# A nanobody against the RNase YbeY

The target is YbeY, a ribosomal RNA maturation RNase, here from Candidatus Roizmanbacteria. Its binding site spans a helix, several strands and a loop, mixing aromatic side chains with polar and acidic ones.

Target sequence: MINIYGSSRYKINKKGLKKFAQSVLDRYQIGKIANVNIALVGKRKMIELASKYKDENVALPVLSFSYYQDKTTSDNTLGEVVICYPQAVILAAQREKRVDQMFNTLVEHGIQNLFTK

Starting nanobody: QVQLQESGGGLVQAGGSLRLSCAVSGSFLRVNAMGWYRQAPGKQREFVASILVVGITNYRDSVKGRFTISRDNAKNTVYLQMNSLKPEDTAVYYCNAKVLPRGRSGGAEEYWGQGTQVTVSS

The two are predicted to dock like this:
């Protein structure tokens, strides 16, 4: 299951993004119910996260926080994918893509990173 | 090496308030989601509240509006402000966190505190 969080000021097609993200997650054929939390943030929050966890002082467009899964975990959450809304819009313009296409690309990368070391 | 330490439990009359705290100590790279669970005698441990690394909160329906979860990322501490307490809230409250220890790779692992007793009298 895909959960999408963010301020109402962030204009996105949540239904479309949720459907696409679920299709990406389904490629990994997880044999149980699994959840991914997707959070939309501003530039300041992403700089804070990137500085603390990546030693980078810039607003990254996407950042992933993976959780280890075993039989003893209390929930089925695989991790969190954090997307910087302003940076996603800038990237869409730079790459001459629709904003919803850019969000799909970033979410795909974010979910893939939950499964890499 | 990674340890979670709860505090703030105790005995309180119905309608009262308590504030629980839980600090994550040890050598770690990051603390991701944090939360609170509770277990009453003879019952299964149940979810109470969680807070994501970005500050987004989730609550069990029966505590919405009465309980508030918050975190201080500088101190790696999670709090649970419990207002309008009811006898049904009586339980051992456990702190939970997803933590990636220093020197480890992969995903953050789940850690639990030892629990703190909350007793709400009629």
């Amino acid at each position: 299951m895909i959960n999408i969080y963010g301020s109402s000021r962030y204009k996105i097609n949540k239904k479309g993004l949720k459907k696409f993200a679920q299709s990406v997650l389904d490629r990994y054929q997880i044999g149980k119910i699994a959840n991914v939390n997707i959070a939309l943030v501003g530039k300041r929050k992403m700089i804070e996260l990137a500085s603390k966890y990546k030693d980078e002082n810039v607003a990254l467009p996407v950042l992933s926080f993976s959780y280890y899964q075993d039989k003893t975990t209390s929930d089925n959450t695989l991790g969190e994918v954090v997307i910087c809304y302003p940076q996603a819009v800038i990237l869409a313009a730079q790459r001459e893509k629709r904003v919803d296409q850019m969000f799909n690309t970033l979410v795909e990368h974010g979910i893939q990173n939950l499964f890499t070391k | 090496q990674v340890q979670l330490q709860e505090s703030g439990g105790g005995l309180v009359q119905a309608g009262g308030s308590l504030r629980l705290s839980c600090a994550v100590s040890g050598s770690f790279l990051r603390v991701n989601a944090m939360g609170w669970y509770r277990q009453a005698p003879g019952k299964q441990r149940e979810f109470v509240a969680s807070i994501l690394v970005v500050g987004i909160t989730n609550y069990r329906d029966s505590v919405k509006g009465r309980f508030t979860i918050s975190r201080d990322n500088a101190k790696n501490t999670v709090y649970l402000q419990m207002n309008s307490l009811k006898p049904e809230d009586t339980a051992v409250y456990y702190c939970n966190a997803k933590v990636l220890p220093r020197g480890r790779s992969g995903g953050a692992e789940e850690y639990w505190g030892q629990g703190t007793q909350v007793t709400v009298s009629s």

Numbering is sequential along each chain, with no antibody scheme. All structures and effects described here are computed, not measured. Each mutant is made from and compared with the working design, the best so far.

## Glu110 to Thr

In the binder's CDR3, Glu110 touches the target's Thr73 and hydrogen-bonds to Ser74, close to the like charge of Asp75. Predicted affinity is essentially unchanged, and Glu110 stays. Threonine bonds to the target's Asp70 instead, which, with relief of repulsion, may offset the lost contacts.

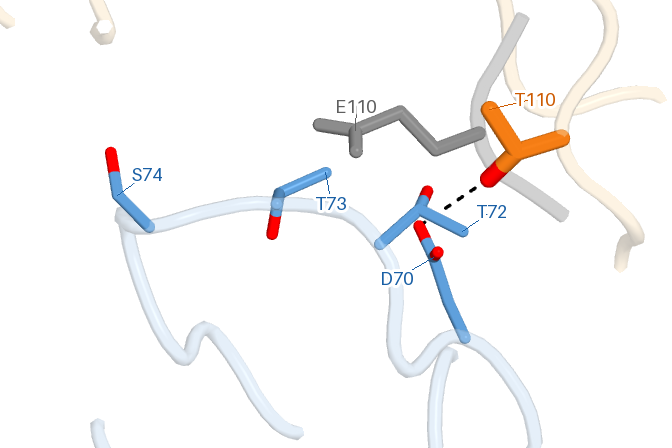
Glu110 to Thr near target Asp70, Thr73 and Ser74, with the old side chain gray, the new one orange and target residues blue. Throughout, dashed lines are the polar contacts of just the one model drawn; the text counts only contacts that most of the models share.

## Val53 to Gly and Gly106 to Pro

Val53 in CDR2 rests against the target's Tyr53, Phe65 and Glu80, and its backbone bonds to Glu80. Gly106 grazes the target's Ser66. The mutant is predicted to bind far more weakly, with no reliable placement. Glycine probably leaves a hydrophobic gap, though the proline may share the blame.

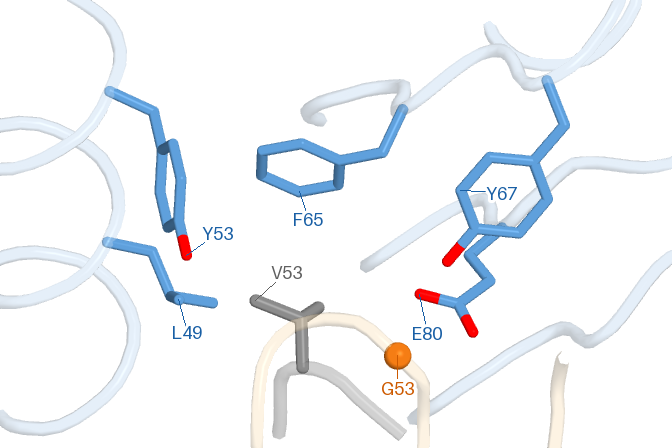
Val53 to Gly beside target Tyr53, Phe65 and Glu80.

## Asn32 to Tyr

Asn32 in CDR1 lies against the target's Phe65 and Tyr67. Predicted affinity rises, and this mutant becomes the working design. Tyrosine keeps both contacts and reaches the target's Tyr53 as well. A broad ring likely covers these three aromatic residues better than a small polar amide.

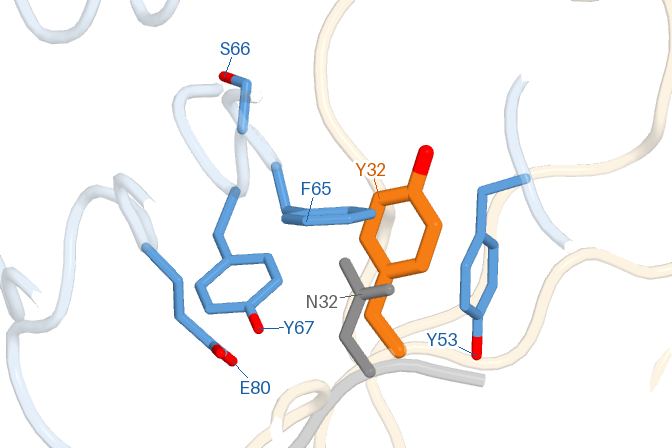
Asn32 to Tyr among target Tyr53, Phe65 and Tyr67.

## Ala33 to Ser

Ala33 now touches the target's Tyr67 and bonds to it through the backbone. Serine makes no appreciable difference to predicted affinity and is not kept. It also hydrogen-bonds to Tyr67 but loses the packing, apparently an even trade.

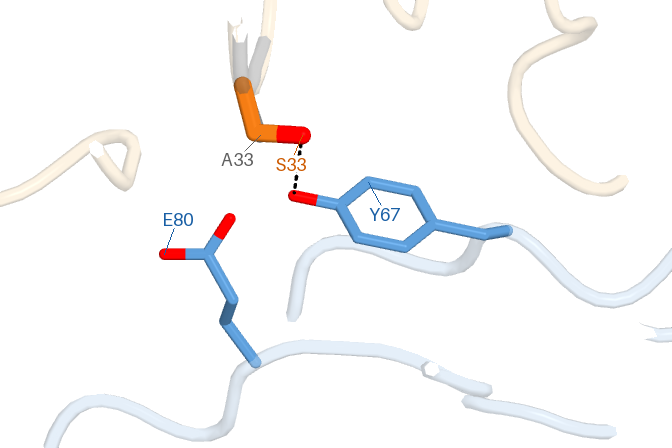
Ala33 to Ser near target Tyr67 and Glu80.

## Val53 to Leu and Asn58 to Asp

Val53 meets the target's Tyr53, Phe65 and Glu80, while Asn58 hydrogen-bonds to the target's Tyr5. The pair brings a large predicted loss, and the complex cannot be modelled with confidence. Leucine may be too long for valine's space, but the new negative charge could also matter.

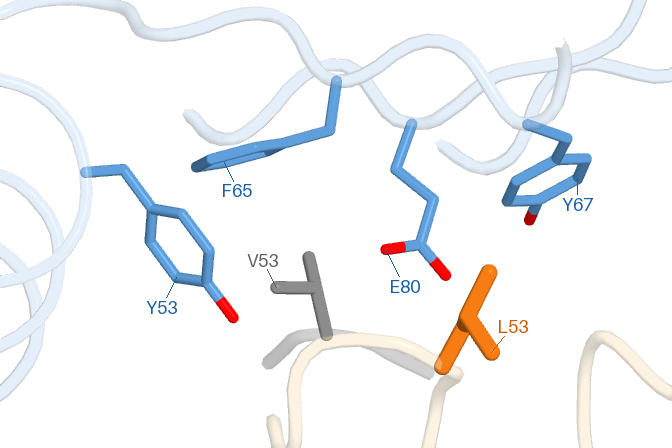
Val53 to Leu beside target Tyr53, Phe65 and Glu80.

## Ala108 to Pro

The backbone of Ala108 in CDR3 bonds to the target's Ser66 backbone and to Gln69. The mutant is expected to be a weaker binder. Both bonds vanish, and proline only brushes Ser66 and Tyr67. Lacking an amide hydrogen, it is probably ill suited to pairing with the target's backbone.

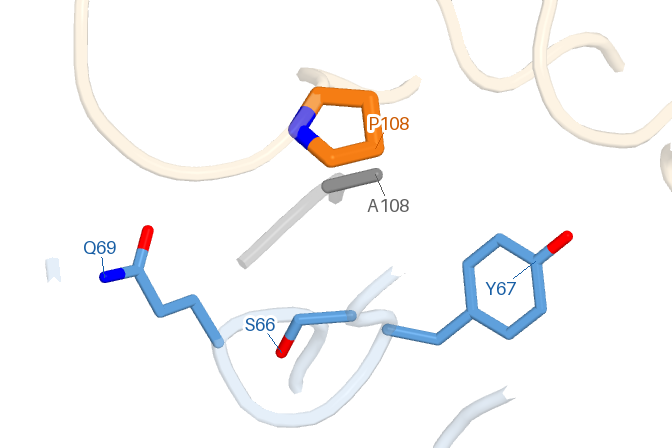
Ala108 to Pro near target Ser66, Tyr67 and Gln69.

## Val53 to Pro

Here Val53, with its contacts to the target's Tyr53, Phe65 and Glu80, changes alone. Predicted affinity falls steeply, and no dependable binding arrangement emerges. Proline cannot donate a backbone hydrogen bond and may distort the loop. Together with the glycine and leucine mutants, this suggests a need for valine's compact, branched shape.

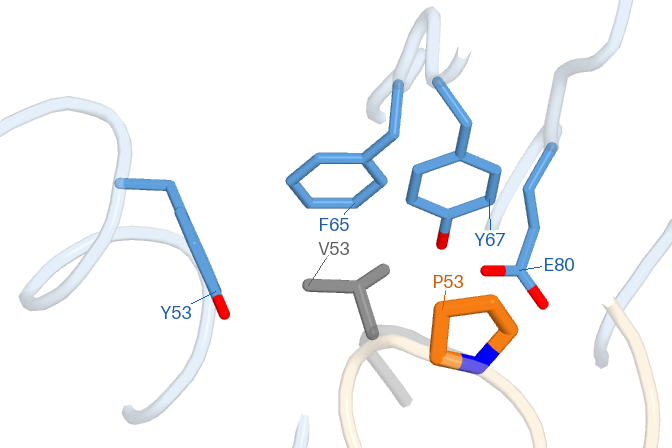
Val53 to Pro beside target Tyr53, Phe65 and Glu80.

## Val31 to Arg and Glu109 to Leu

Val31 bonds through its backbone to the target's Tyr53, and Glu109 lightly touches Gln69. The predicted loss is large, leaving the binder's position uncertain. These contacts do not explain the result, and either mutation could be responsible.

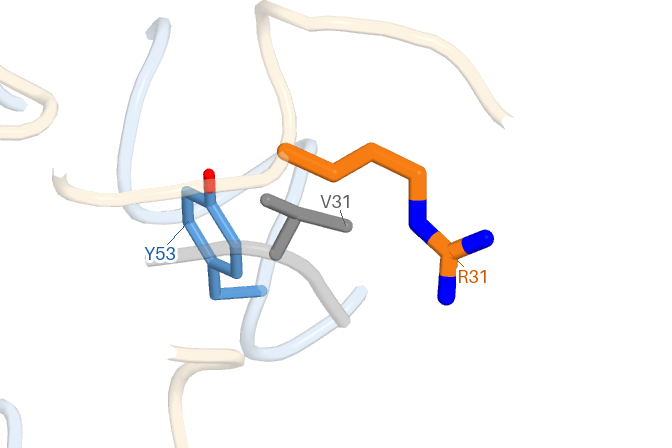
Val31 to Arg beside target Tyr53.

## Tyr32 to Arg and Ser105 to Met

Tyr32 spans the target's Tyr53, Phe65 and Tyr67, whereas Ser105 skims Lys117. This mutant is predicted to bind more weakly. Arginine holds Phe65 and Tyr67 but gives up Tyr53, and methionine merely grazes the target's Lys54. Reduced aromatic coverage is a plausible cause, though neither mutation is tested alone.

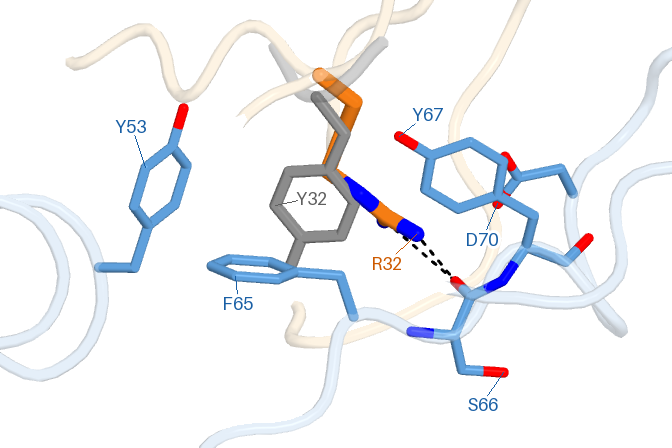
Tyr32 to Arg near target Tyr53, Phe65 and Tyr67.

## Lys98 to Ile

Lys98 in CDR3 lies along the target's Tyr67 and Thr73 and forms a salt bridge with Asp75. The mutant is expected to be a much weaker binder, and its placement is unreliable. Isoleucine is shorter and uncharged, so the likely cost is leaving Asp75 without its partner.

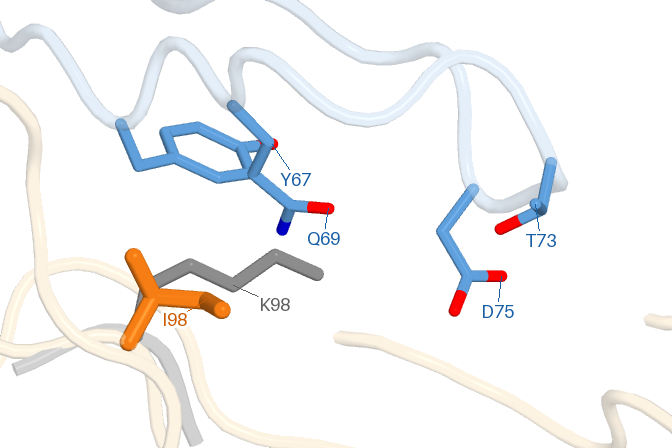
Lys98 to Ile near target Tyr67, Thr73 and Asp75.

## Tyr32 to Arg and Gly107 to Pro

Tyr32 covers the target's three aromatic residues, and the Gly107 backbone bonds to Gln69. Predicted affinity holds roughly level, so the working design stands. Arginine again loses Tyr53, though it now bonds to the target's Ser66 backbone, and proline lies along Ser66 through Gln69. These additions, with new polar contacts from the binder's Arg30, may make up for the missing ring.

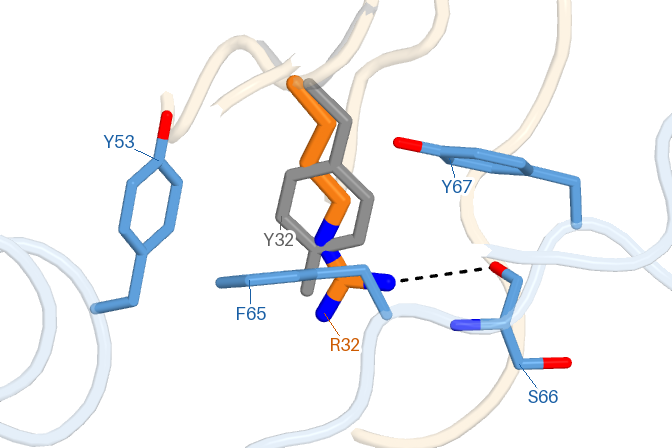
Tyr32 to Arg near target Tyr53, Phe65, Ser66 and Tyr67.

## Ala108 to Asp and Glu109 to Leu

Ala108 has backbone bonds to the target's Ser66 and Gln69, and Glu109 sits at the fringe of Gln69. Predicted affinity falls sharply. The binder shifts, neither new residue keeps a lasting contact, and the salt bridge from Lys98 to the target's Asp75 breaks. CDR3 seems to lose its seating. Leu109 appears in two mutants with large predicted losses, but never alone.

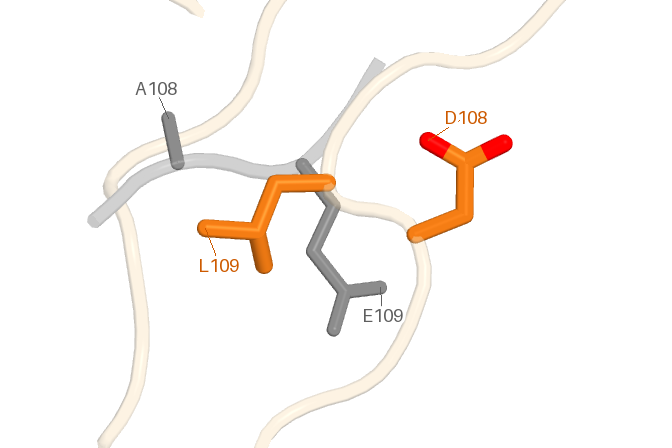
Ala108 to Asp and Glu109 to Leu, with the old binder laid onto the new pose and no target residue close enough to draw.

## Asn58 to Arg and Gly107 to Pro

Asn58 hydrogen-bonds to the target's Tyr5, and the Gly107 backbone to Gln69. The result is a predicted gain, and both mutations enter the working design. Arginine only brushes Tyr5 and Asn37. Proline nestles against the target's Ser66, Tyr67 and Tyr68, and the binder's Ala108 regains a backbone bond to Tyr68. Proline may stiffen the loop in a shape that fits, although its share cannot be separated from arginine's.

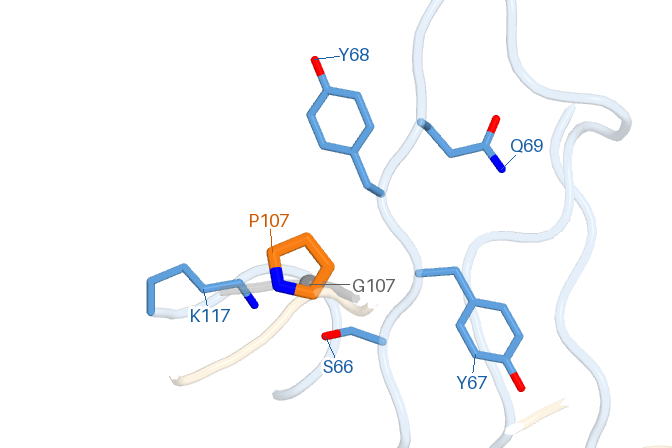
Gly107 to Pro along target Ser66, Tyr67 and Tyr68.

## Ser105 to Thr

Ser105 now makes no persistent contact with the target. Predicted affinity is about the same, and serine remains. Threonine also stays clear, so its extra methyl group presumably has nothing to engage.

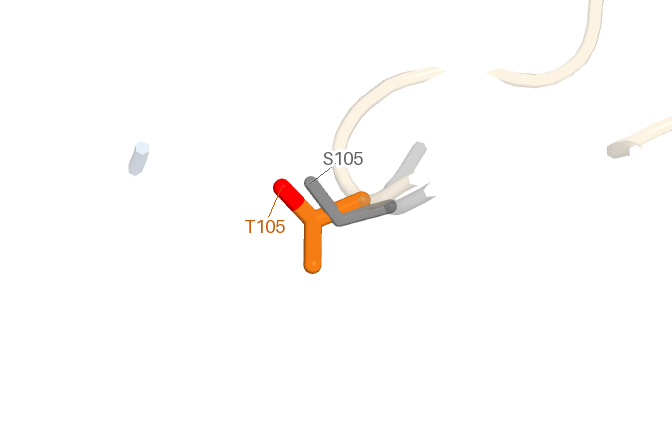
Ser105 to Thr, with no target residue close enough to draw.

## Leu29 to Asn

Leu29 in CDR1 has no lasting contact with the target. The mutant is predicted to bind much more weakly. Asparagine grazes the target's Lys52, the binder moves, and its framework Tyr37 loses hold of the target's Ser74. Direct contacts offer little explanation, but leucine may support the loop from within.

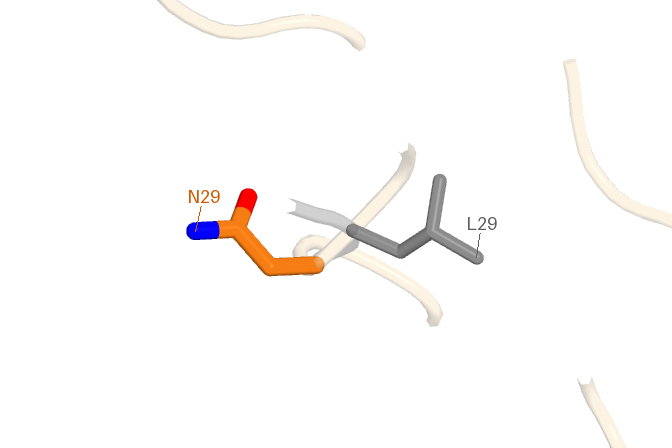
Leu29 to Asn, with the old binder laid onto the new pose and no target residue close enough to draw.

## Leu52 to Asn

Leu52 in CDR2 rests against the target's Asn37 and Glu80. The mutant is predicted to bind more tightly and becomes the working design. Asparagine stays against Glu80 and hydrogen-bonds to it, while the binder's Val53 and Val54 each lose a backbone bond. An amide is probably a better neighbor for this carboxylate than a hydrocarbon.

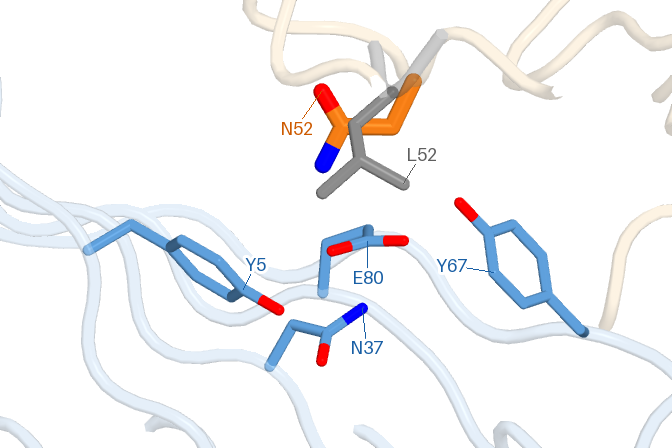
Leu52 to Asn near target Asn37 and Glu80.

## What the target wants from a binder

The best design carries Tyr32, Asn52, Arg58 and Pro107. Its interface is modelled with confidence, and its predicted gain over the start is large.

Final nanobody: QVQLQESGGGLVQAGGSLRLSCAVSGSFLRVYAMGWYRQAPGKQREFVASINVVGITRYRDSVKGRFTISRDNAKNTVYLQMNSLKPEDTAVYYCNAKVLPRGRSGPAEEYWGQGTQVTVSS

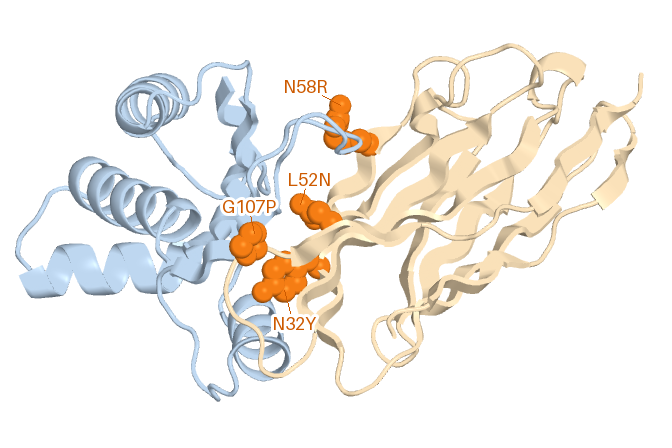
The final complex, with the target pale blue, the binder pale orange and side chains that differ from the start as orange spheres.

The predictions favor an aromatic ring at binder position 32 and a compact valine at 53, together covering the target's Tyr53, Phe65 and Tyr67. The target's acidic residues suit polar partners: an amide at binder position 52 for Glu80, and a long, positive side chain at 98 for Asp75. Along the target's Ser66 to Tyr68, the models favor proline at binder position 107, as tested alongside Arg58, followed by an alanine whose backbone can hydrogen-bond.

Binder positions 33, 105 and 110 tolerate the small polar replacements tried, without predicted benefit. The predictions argue against proline at 53 or 108, an uncharged isoleucine at 98, and a polar replacement for Leu29, even though it does not steadily touch the target. The other substitutions at 31, 53, 108 and 109 also warrant caution, though their predicted losses come only from paired mutations.